The target is a pyridoxamine 5'-phosphate oxidase N-terminal domain-containing protein from Atribacterota.

Target sequence: MENSSVISVVQKLMQTQNLAVLGTSNGDTPHCSIVNFSATDDLHSIVFATYRDTRKYANLKNNRRVSLLVDNRSNQENDHHQAVAITVFGNARELAFEEKAPFLLHHLIKHPSLVEFTDSPNCALILVEVEKYYVVQQFKIVTELYPTPLDKQ

Starting minibinder sequence: SNLSPYDRELFRIARGVAKRLKSILQREIAEGKDEKEAVEEKKKILRKILNIVYGNLENEDAKKVIKEFMEILKKVKTFEEMIKILEELEEYLQ

This is the structural model for those sequences.
Amino acid sequence: MENSSVISVVQKLMQTQNLAVLGTSNGDTPHCSIVNFSATDDLHSIVFATYRDTRKYANLKNNRRVSLLVDNRSNQENDHHQAVAITVFGNARELAFEEKAPFLLHHLIKHPSLVEFTDSPNCALILVEVEKYYVVQQFKIVTELYPTPLDKQ
Amino acid sequence: SNLSPYDRELFRIARGVAKRLKSILQREIAEGKDEKEAVEEKKKILRKILNIVYGNLENEDAKKVIKEFMEILKKVKTFEEMIKILEELEEYLQ
């Protein structure tokens, strides 16, 4: 698959899907949770919001290494032939007050109904700095997409 | 016109929100959603977004214009008025 083709697949899925499974860890104990997410157009960043009194928040504060799974599964028999799943690997950090607005507003373009949730003082806005997208199509075709090419990392 | 790159990015993003809200509202009109409910929901969302924009803009003249939009928004009650303010906001943020 050529880079422009896989970039289009990733952009499409990240634009059209609203929920991701977030992977965090406490030491060697993994944890999965569901988050509303948005990806920047250049695919370098993913944003999600979470309350600070959650397991996912505690985990990412102690270990920035996170993953996200985004897919288009329908839970139908034809998923074996049509499925696209993307695992995102990256490093999470909480956005500071002074840098938050452009990311928050971008997130609210996709999720305008979340404005009250994100306005809560208990809500943290998390930026995932993406290392790579691991793209699986039809459960067989595997492609890795690096937003920053490996020769420039 | 004298906006910093940061303020220009805030404008671009805020314009995107205004476009999105207008699209949602137009769909809700076509679906026959209750006017009071739909308009109040969009006012609540837009008010909070404009407050974020206001608090983060560097340019003082732009902050004043955004605050004027926030005051006008308080008086909006109808679909027509809500569409109008969203269109005026899009034009300003251009």

All structures and binding outcomes described here are computational predictions, and none comes from an experiment.

## Candidate 1

What happens when the starting binder takes R20->I/I52->F, one mutation in each of its first two helices?

Result: The pair is predicted to weaken binding greatly. In the starting design, R20 on helix 1 grazes target I109, K110 and P112, while I52 on helix 2 rests against target L104 and L105. The candidate removes a positive charge and adds a bulky ring, but it cannot be placed reliably on the target, and neither mutation can be blamed alone. The starting design stays.

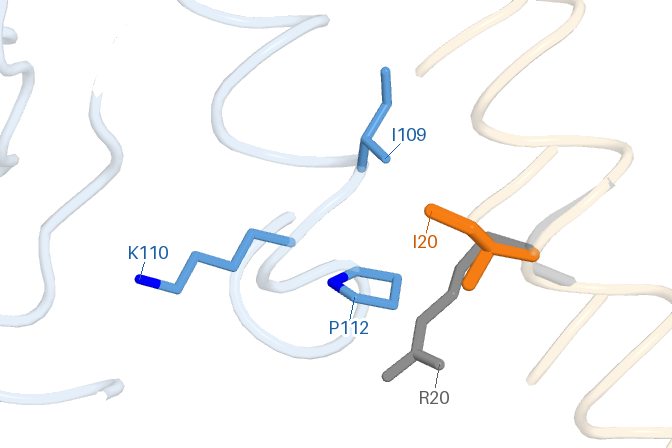
R20->I overlaid on the earlier design's pose, with the old side chain gray, the new one orange and target I109, K110 and P112 blue. In every panel, a dashed line is a polar contact in that particular model; only those that persist from model to model count as bonds in the text.

## Candidate 2

How does the binder fare with two new aromatic side chains, R20->W/N56->F?

Result: This combination is computed to be highly unfavorable and is dropped. Binder R20 lies where a target helix runs into a loop, and binder N56 sits against target A101. Large rings may suit one or both sites less well than the polar originals, though there is no dependable model of the complex to show it.

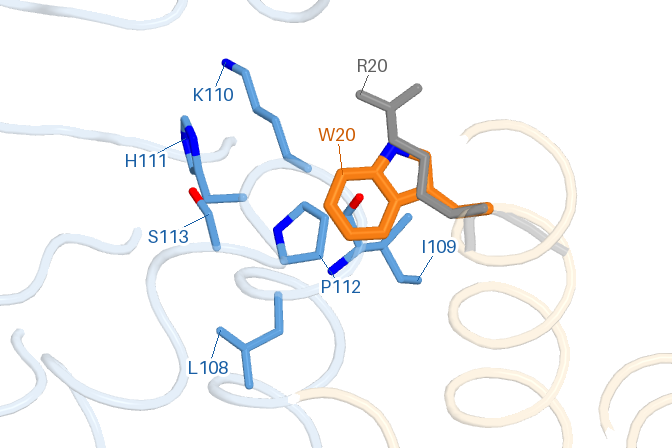
R20->W superimposed on the earlier pose, beside target L108, I109, K110, H111, P112 and S113.

## Candidate 3

What is the effect of R20->V/K44->D, which replaces two of the binder's basic residues?

Result: Together they are expected to reduce affinity, so the starting design remains the best so far. Binder K44, on helix 2, forms a salt bridge with target E116, which an aspartate would tend to repel. Valine also lacks the reach and charge of R20. Either could matter, and the new contacts are uncertain.

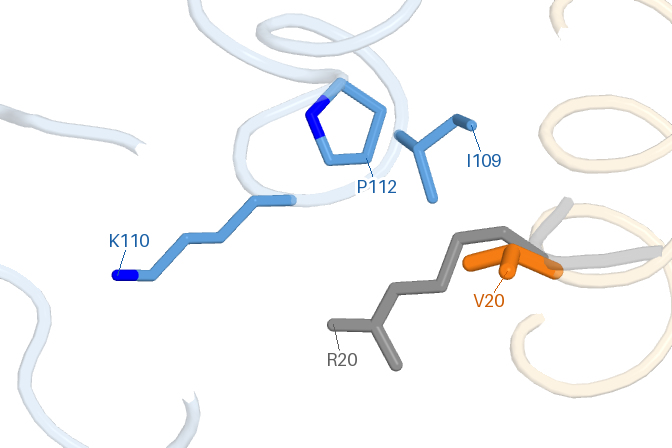
R20->V laid onto the earlier pose, near target I109, K110 and P112.

## Candidate 4

What follows from I49->V, which trims one carbon from a side chain on binder helix 2?

Result: The mutation is predicted to strengthen binding greatly and is carried forward. Isoleucine presses against target L105 and L108, whereas valine only skims them, and binder I13 gains contact with target H106. One reading is that the smaller side chain relieves crowding and lets the binder settle better against the target helix. More contact at a single position need not make a better interface.

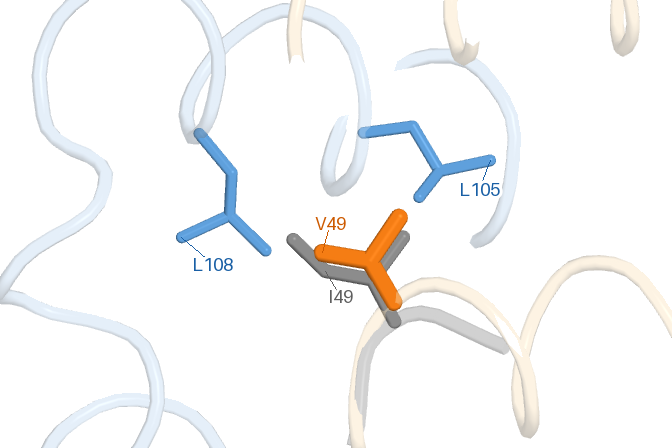
I49->V with target L105 and L108.

## Candidate 5

With V49 in place, how does the binder respond to L21->F on helix 1?

Result: This mutation is expected to reduce affinity sharply, and leucine stays. Binder L21 rests on P112 in the target loop. Phenylalanine is also hydrophobic, so its larger, stiffer shape is the likelier problem, although the candidate yields no trustworthy bound structure to confirm that.

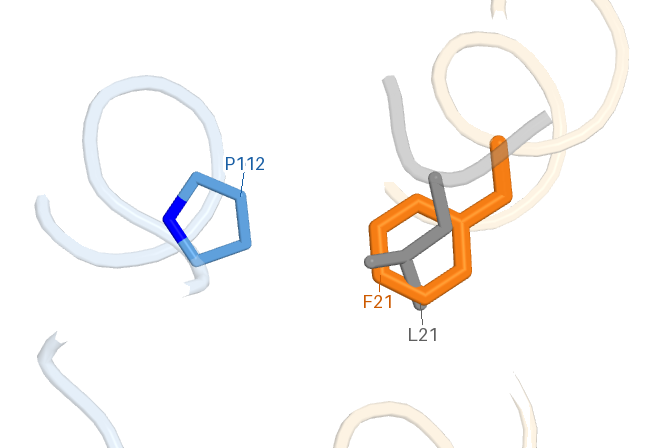
L21->F next to target P112.

## Candidate 6

What does I24->D/K44->R do, putting an acid on binder helix 1 and a longer basic side chain on helix 2?

Result: The pair is computed to be favorable, and both mutations join V49 in the best design so far. Binder K44 only brushes target E116 in the V49 design, but R44 forms a salt bridge with it. D24, like the isoleucine before it, hardly reaches target P112.

Elsewhere, binder R20 gains hydrogen bonds to the backbone of target I109 and K110, while binder I13 and L21 lose their packing against target I109 and P112, respectively. The new polar contacts plausibly outweigh those losses, but neither mutation can be credited separately.

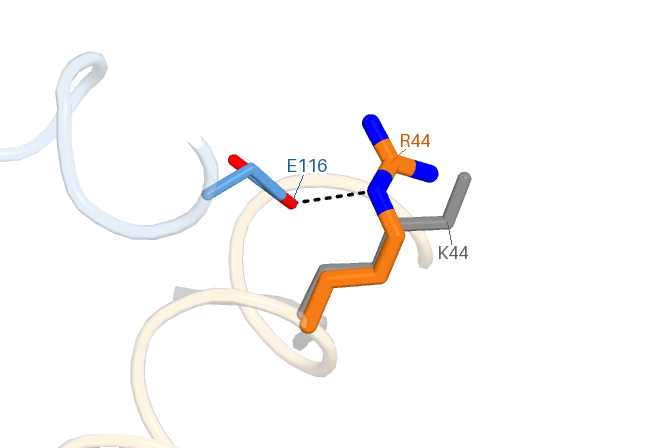
K44->R with target E116.

## Candidate 7

Does exchanging a charge for an aromatic ring, R47->Y on binder helix 2, alter binding?

Result: Predicted binding is essentially unchanged. Neither arginine nor tyrosine makes a consistent contact with the target here, which probably explains why such different chemistry matters so little. R47 is retained.

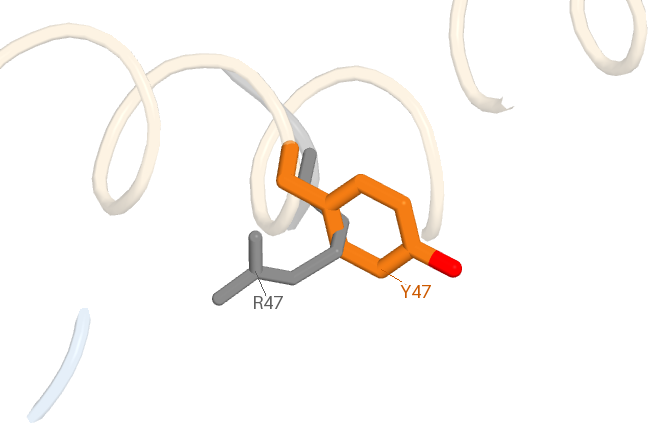
R47->Y, with no target residue near enough to draw.

## Candidate 8

What comes of placing two prolines in binder helix 1 with V17->P/D24->P?

Result: The mutations are predicted to weaken binding severely and are set aside. Beforehand, binder V17 lies against target I109 and binder D24 lightly touches target P112; afterward, no reliable binding arrangement emerges. Proline lacks the backbone hydrogen that helical hydrogen bonding needs, so the pair may distort the helix that presents I13 and R20 to the target.

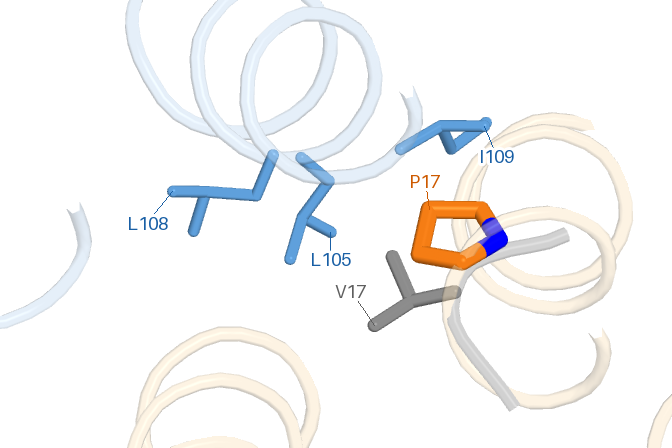
V17->P overlaid on the earlier pose, with target L105, L108 and I109.

## Candidate 9

How does the binder do with R20->L as its only new mutation?

Result: Leucine is computed to be strongly unfavorable, so R20 stays. In the best design so far, this arginine hydrogen-bonds to the backbone of target I109 and K110 and leans on target P112. Where the leucine variant would sit is unclear. The end of a helix exposes backbone carbonyl oxygens, which likely suit a long, positively charged side chain much better than a hydrocarbon.

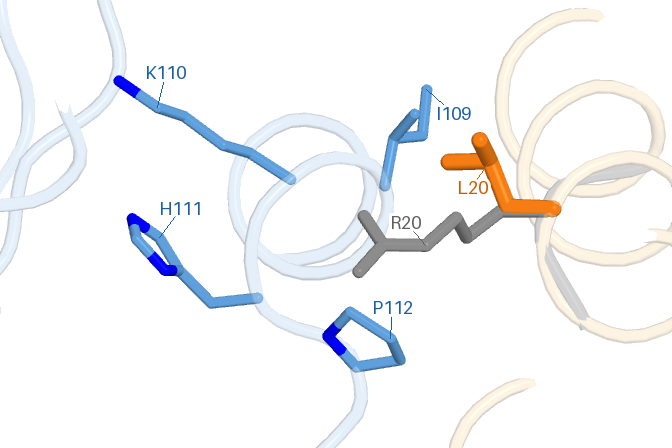
R20->L placed on the earlier pose, beside target I109, K110, H111 and P112.

## Candidate 10

What happens with I13->L, which moves a side-chain branch on binder helix 1 without changing its size?

Result: The mutation is expected to enhance affinity and becomes part of the best design so far. Leucine meets the same target residues as isoleucine, P102, L105 and H106, and binder V17 gains packing against target L108. A subtle adjustment of fit may be responsible, since the partners of position 13 do not themselves explain the gain.

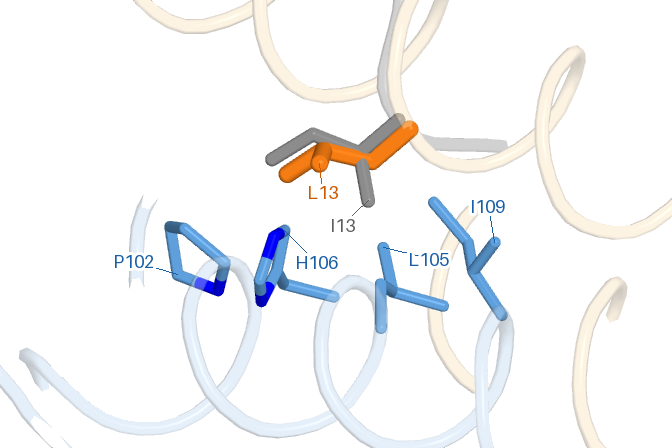
I13->L among target P102, L105, H106 and I109.

## Candidate 11

What does the same exchange do on binder helix 2, as I45->L?

Result: Here it is computed to be about neutral, and I45 is kept. Isoleucine contacts target P112 and V115, while leucine contacts target S113 and V115. Holding V115 while swapping one loop neighbor for another appears to be an even trade.

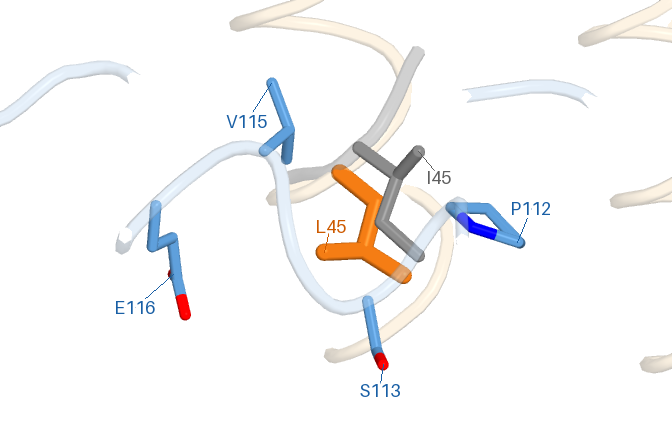
I45->L with target P112, S113, V115 and E116.

## Candidate 12

How does R20->K, one basic binder residue for another, compare with the best design so far?

Result: Affinity is expected to stay about the same, and arginine remains. Lysine still lies against target P112 but lacks the hydrogen bonds to the backbone of target I109 and K110. Set beside the leucine result, this suggests that length and positive charge matter more than those particular bonds.

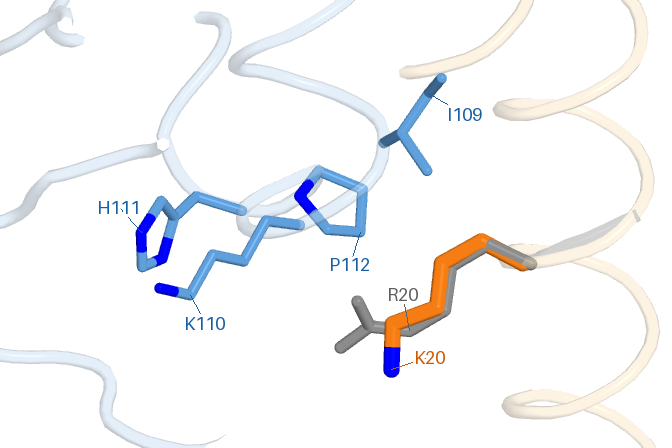
R20->K near target I109, K110, H111 and P112.

## Candidate 13

What is the outcome of L10->V/K48->L, which shortens a side chain on binder helix 1 and removes a charge from helix 2?

Result: The pair leaves predicted binding much as it was and is not adopted. L48 keeps the lysine's packing against target V115 and E116 but gives up its salt bridge to target D119. Binder L10 grazes target A101, P102 and L105, and V10 grazes only L105. The salt bridge seems dispensable, unless the two mutations offset each other.

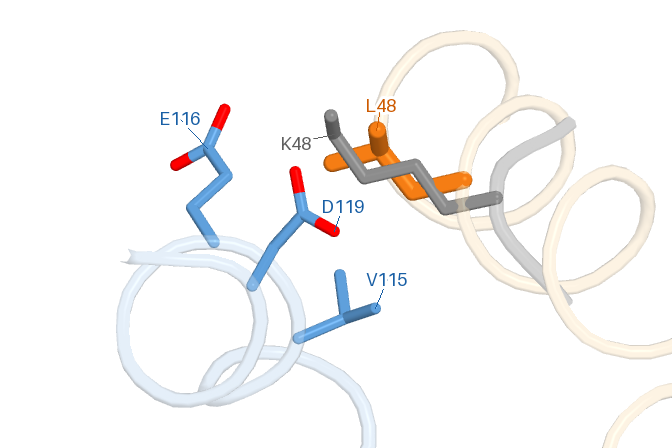
K48->L with target V115, E116 and D119.

## Candidate 14

What does a smaller side chain at binder position 13 do, through L13->V?

Result: The change is computed to be roughly neutral, so L13 stays. Valine holds target L105 and H106 but loses P102. Meanwhile binder L10 settles against target A101 and P102, and binder V49 takes over from V53 against target L105. These neighbors may compensate for the missing bulk.

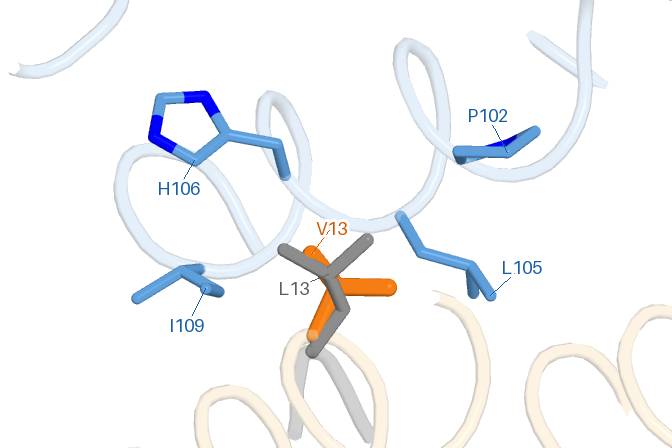
L13->V beside target P102, L105, H106 and I109.

## Candidate 15

How does enlarging a side chain on binder helix 1 with L10->F turn out?

Result: No clear shift in affinity is expected, and L10 is kept. Phenylalanine sits snugly against target A101, P102 and L105, which leucine only skims, and binder V49 gains packing with L105. However, binder Y6, V53 and N56 lose theirs with target P102, L105 and A101, respectively. The ring seems merely to redistribute contact over the same patch.

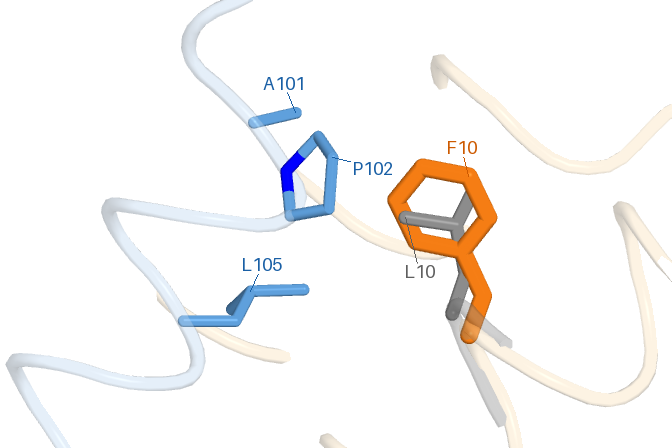
L10->F with target A101, P102 and L105.

## Candidate 16

What happens when L21->E puts an acidic binder residue beside the target loop?

Result: Binding is predicted to hold roughly steady, and the mutation is not carried forward. L21 makes only glancing contact with target P112 in the best design so far, while glutamate lies against it. Given the phenylalanine result, this position may accept a flexible charged chain more readily than a ring, though the two are tried in different backgrounds.

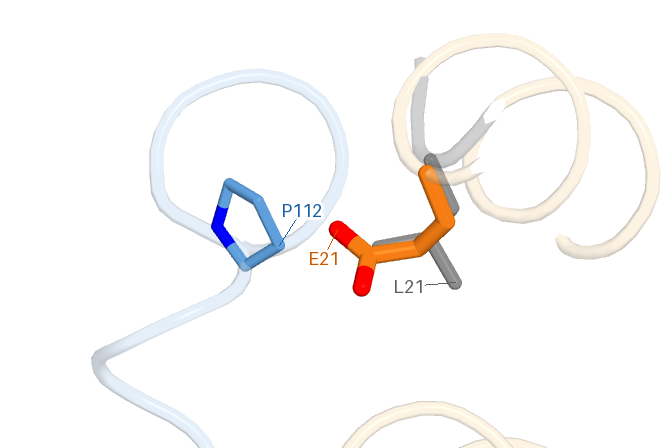
L21->E next to target P112.

## Candidate 17

What is the effect of L13->K, which brings a charge to a hydrophobic binder position?

Result: Lysine is computed to be about as favorable as leucine, which is retained. It keeps contact with target L105 and H106, adds a hydrogen bond to H106 and loses P102, while binder L10 picks up target A101 and P102. Its carbon chain probably stands in for leucine while its tip finds a polar partner.

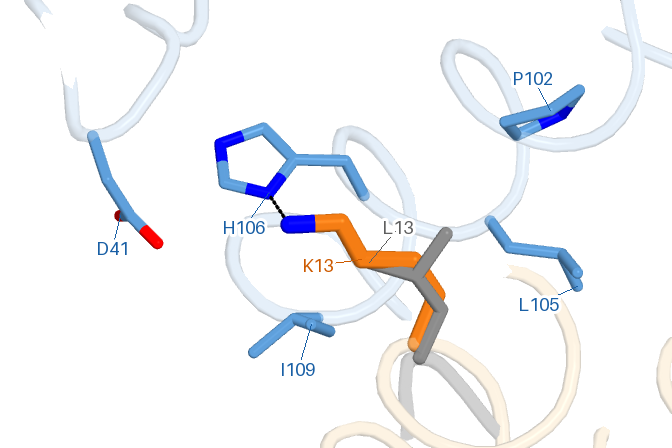
L13->K among target D41, P102, L105, H106 and I109.

## Candidate 18

What does lysine do on binder helix 2, as I52->K?

Result: This mutation is expected to reduce affinity greatly, and I52 stays. Isoleucine nestles against target L104 and L105, whereas the lysine variant has no dependable placement. A likely reason is the cost of taking a charge out of water to set it against two leucines.

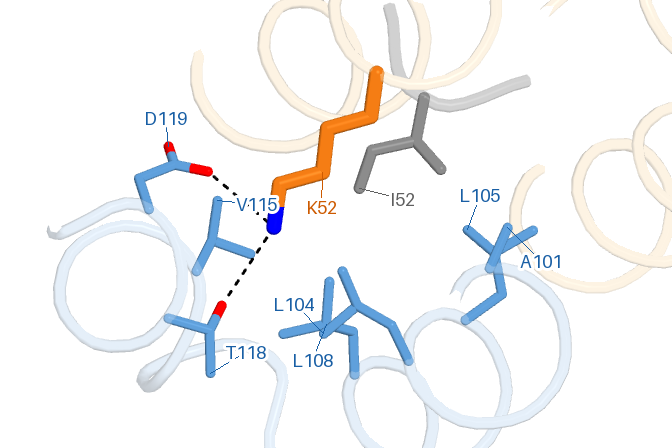
I52->K with target A101, L104, L105, L108, V115, T118 and D119.

## The best design and what the target favors

The best design overall carries I13->L/I24->D/K44->R/I49->V, which together are predicted to strengthen binding greatly over the start.

Final sequence: SNLSPYDRELFRLARGVAKRLKSDLQREIAEGKDEKEAVEEKKRILRKVLNIVYGNLENEDAKKVIKEFMEILKKVKTFEEMIKILEELEEYLQ

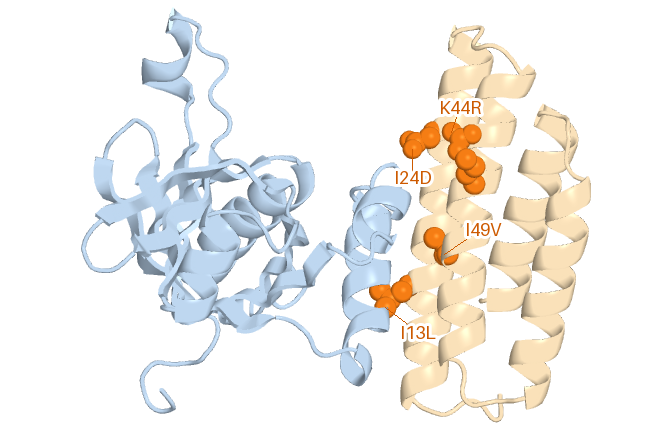
The whole final complex, with the target pale blue, the binder pale orange and the side chains that differ from the start as orange spheres.

The predictions favor a mostly hydrophobic binder face against the target's helical stretch from A101 to I109. Binder Y6, L13 and V17 supply it from helix 1, and I52 and V53 from helix 2, with N56 against target A101. Position 49 does much better with valine than with the larger isoleucine. Position 13 favors leucine over isoleucine and also accepts valine or lysine.

Toward the target loop and the helix beyond it, the predictions favor a long basic side chain, arginine or lysine, at binder position 20, and isoleucine or leucine at position 45 against target V115. Binder R44, which pairs with target E116, is favored in combination with D24. Binder position 47 and the salt bridge from K48 appear less demanding.

The models argue against leucine at binder position 20, phenylalanine at 21 and lysine at 52. Other hydrophobic residues at 20, rings at 52 or 56, an acid at 44 and prolines in helix 1 also look best avoided, although that evidence comes only from paired mutations.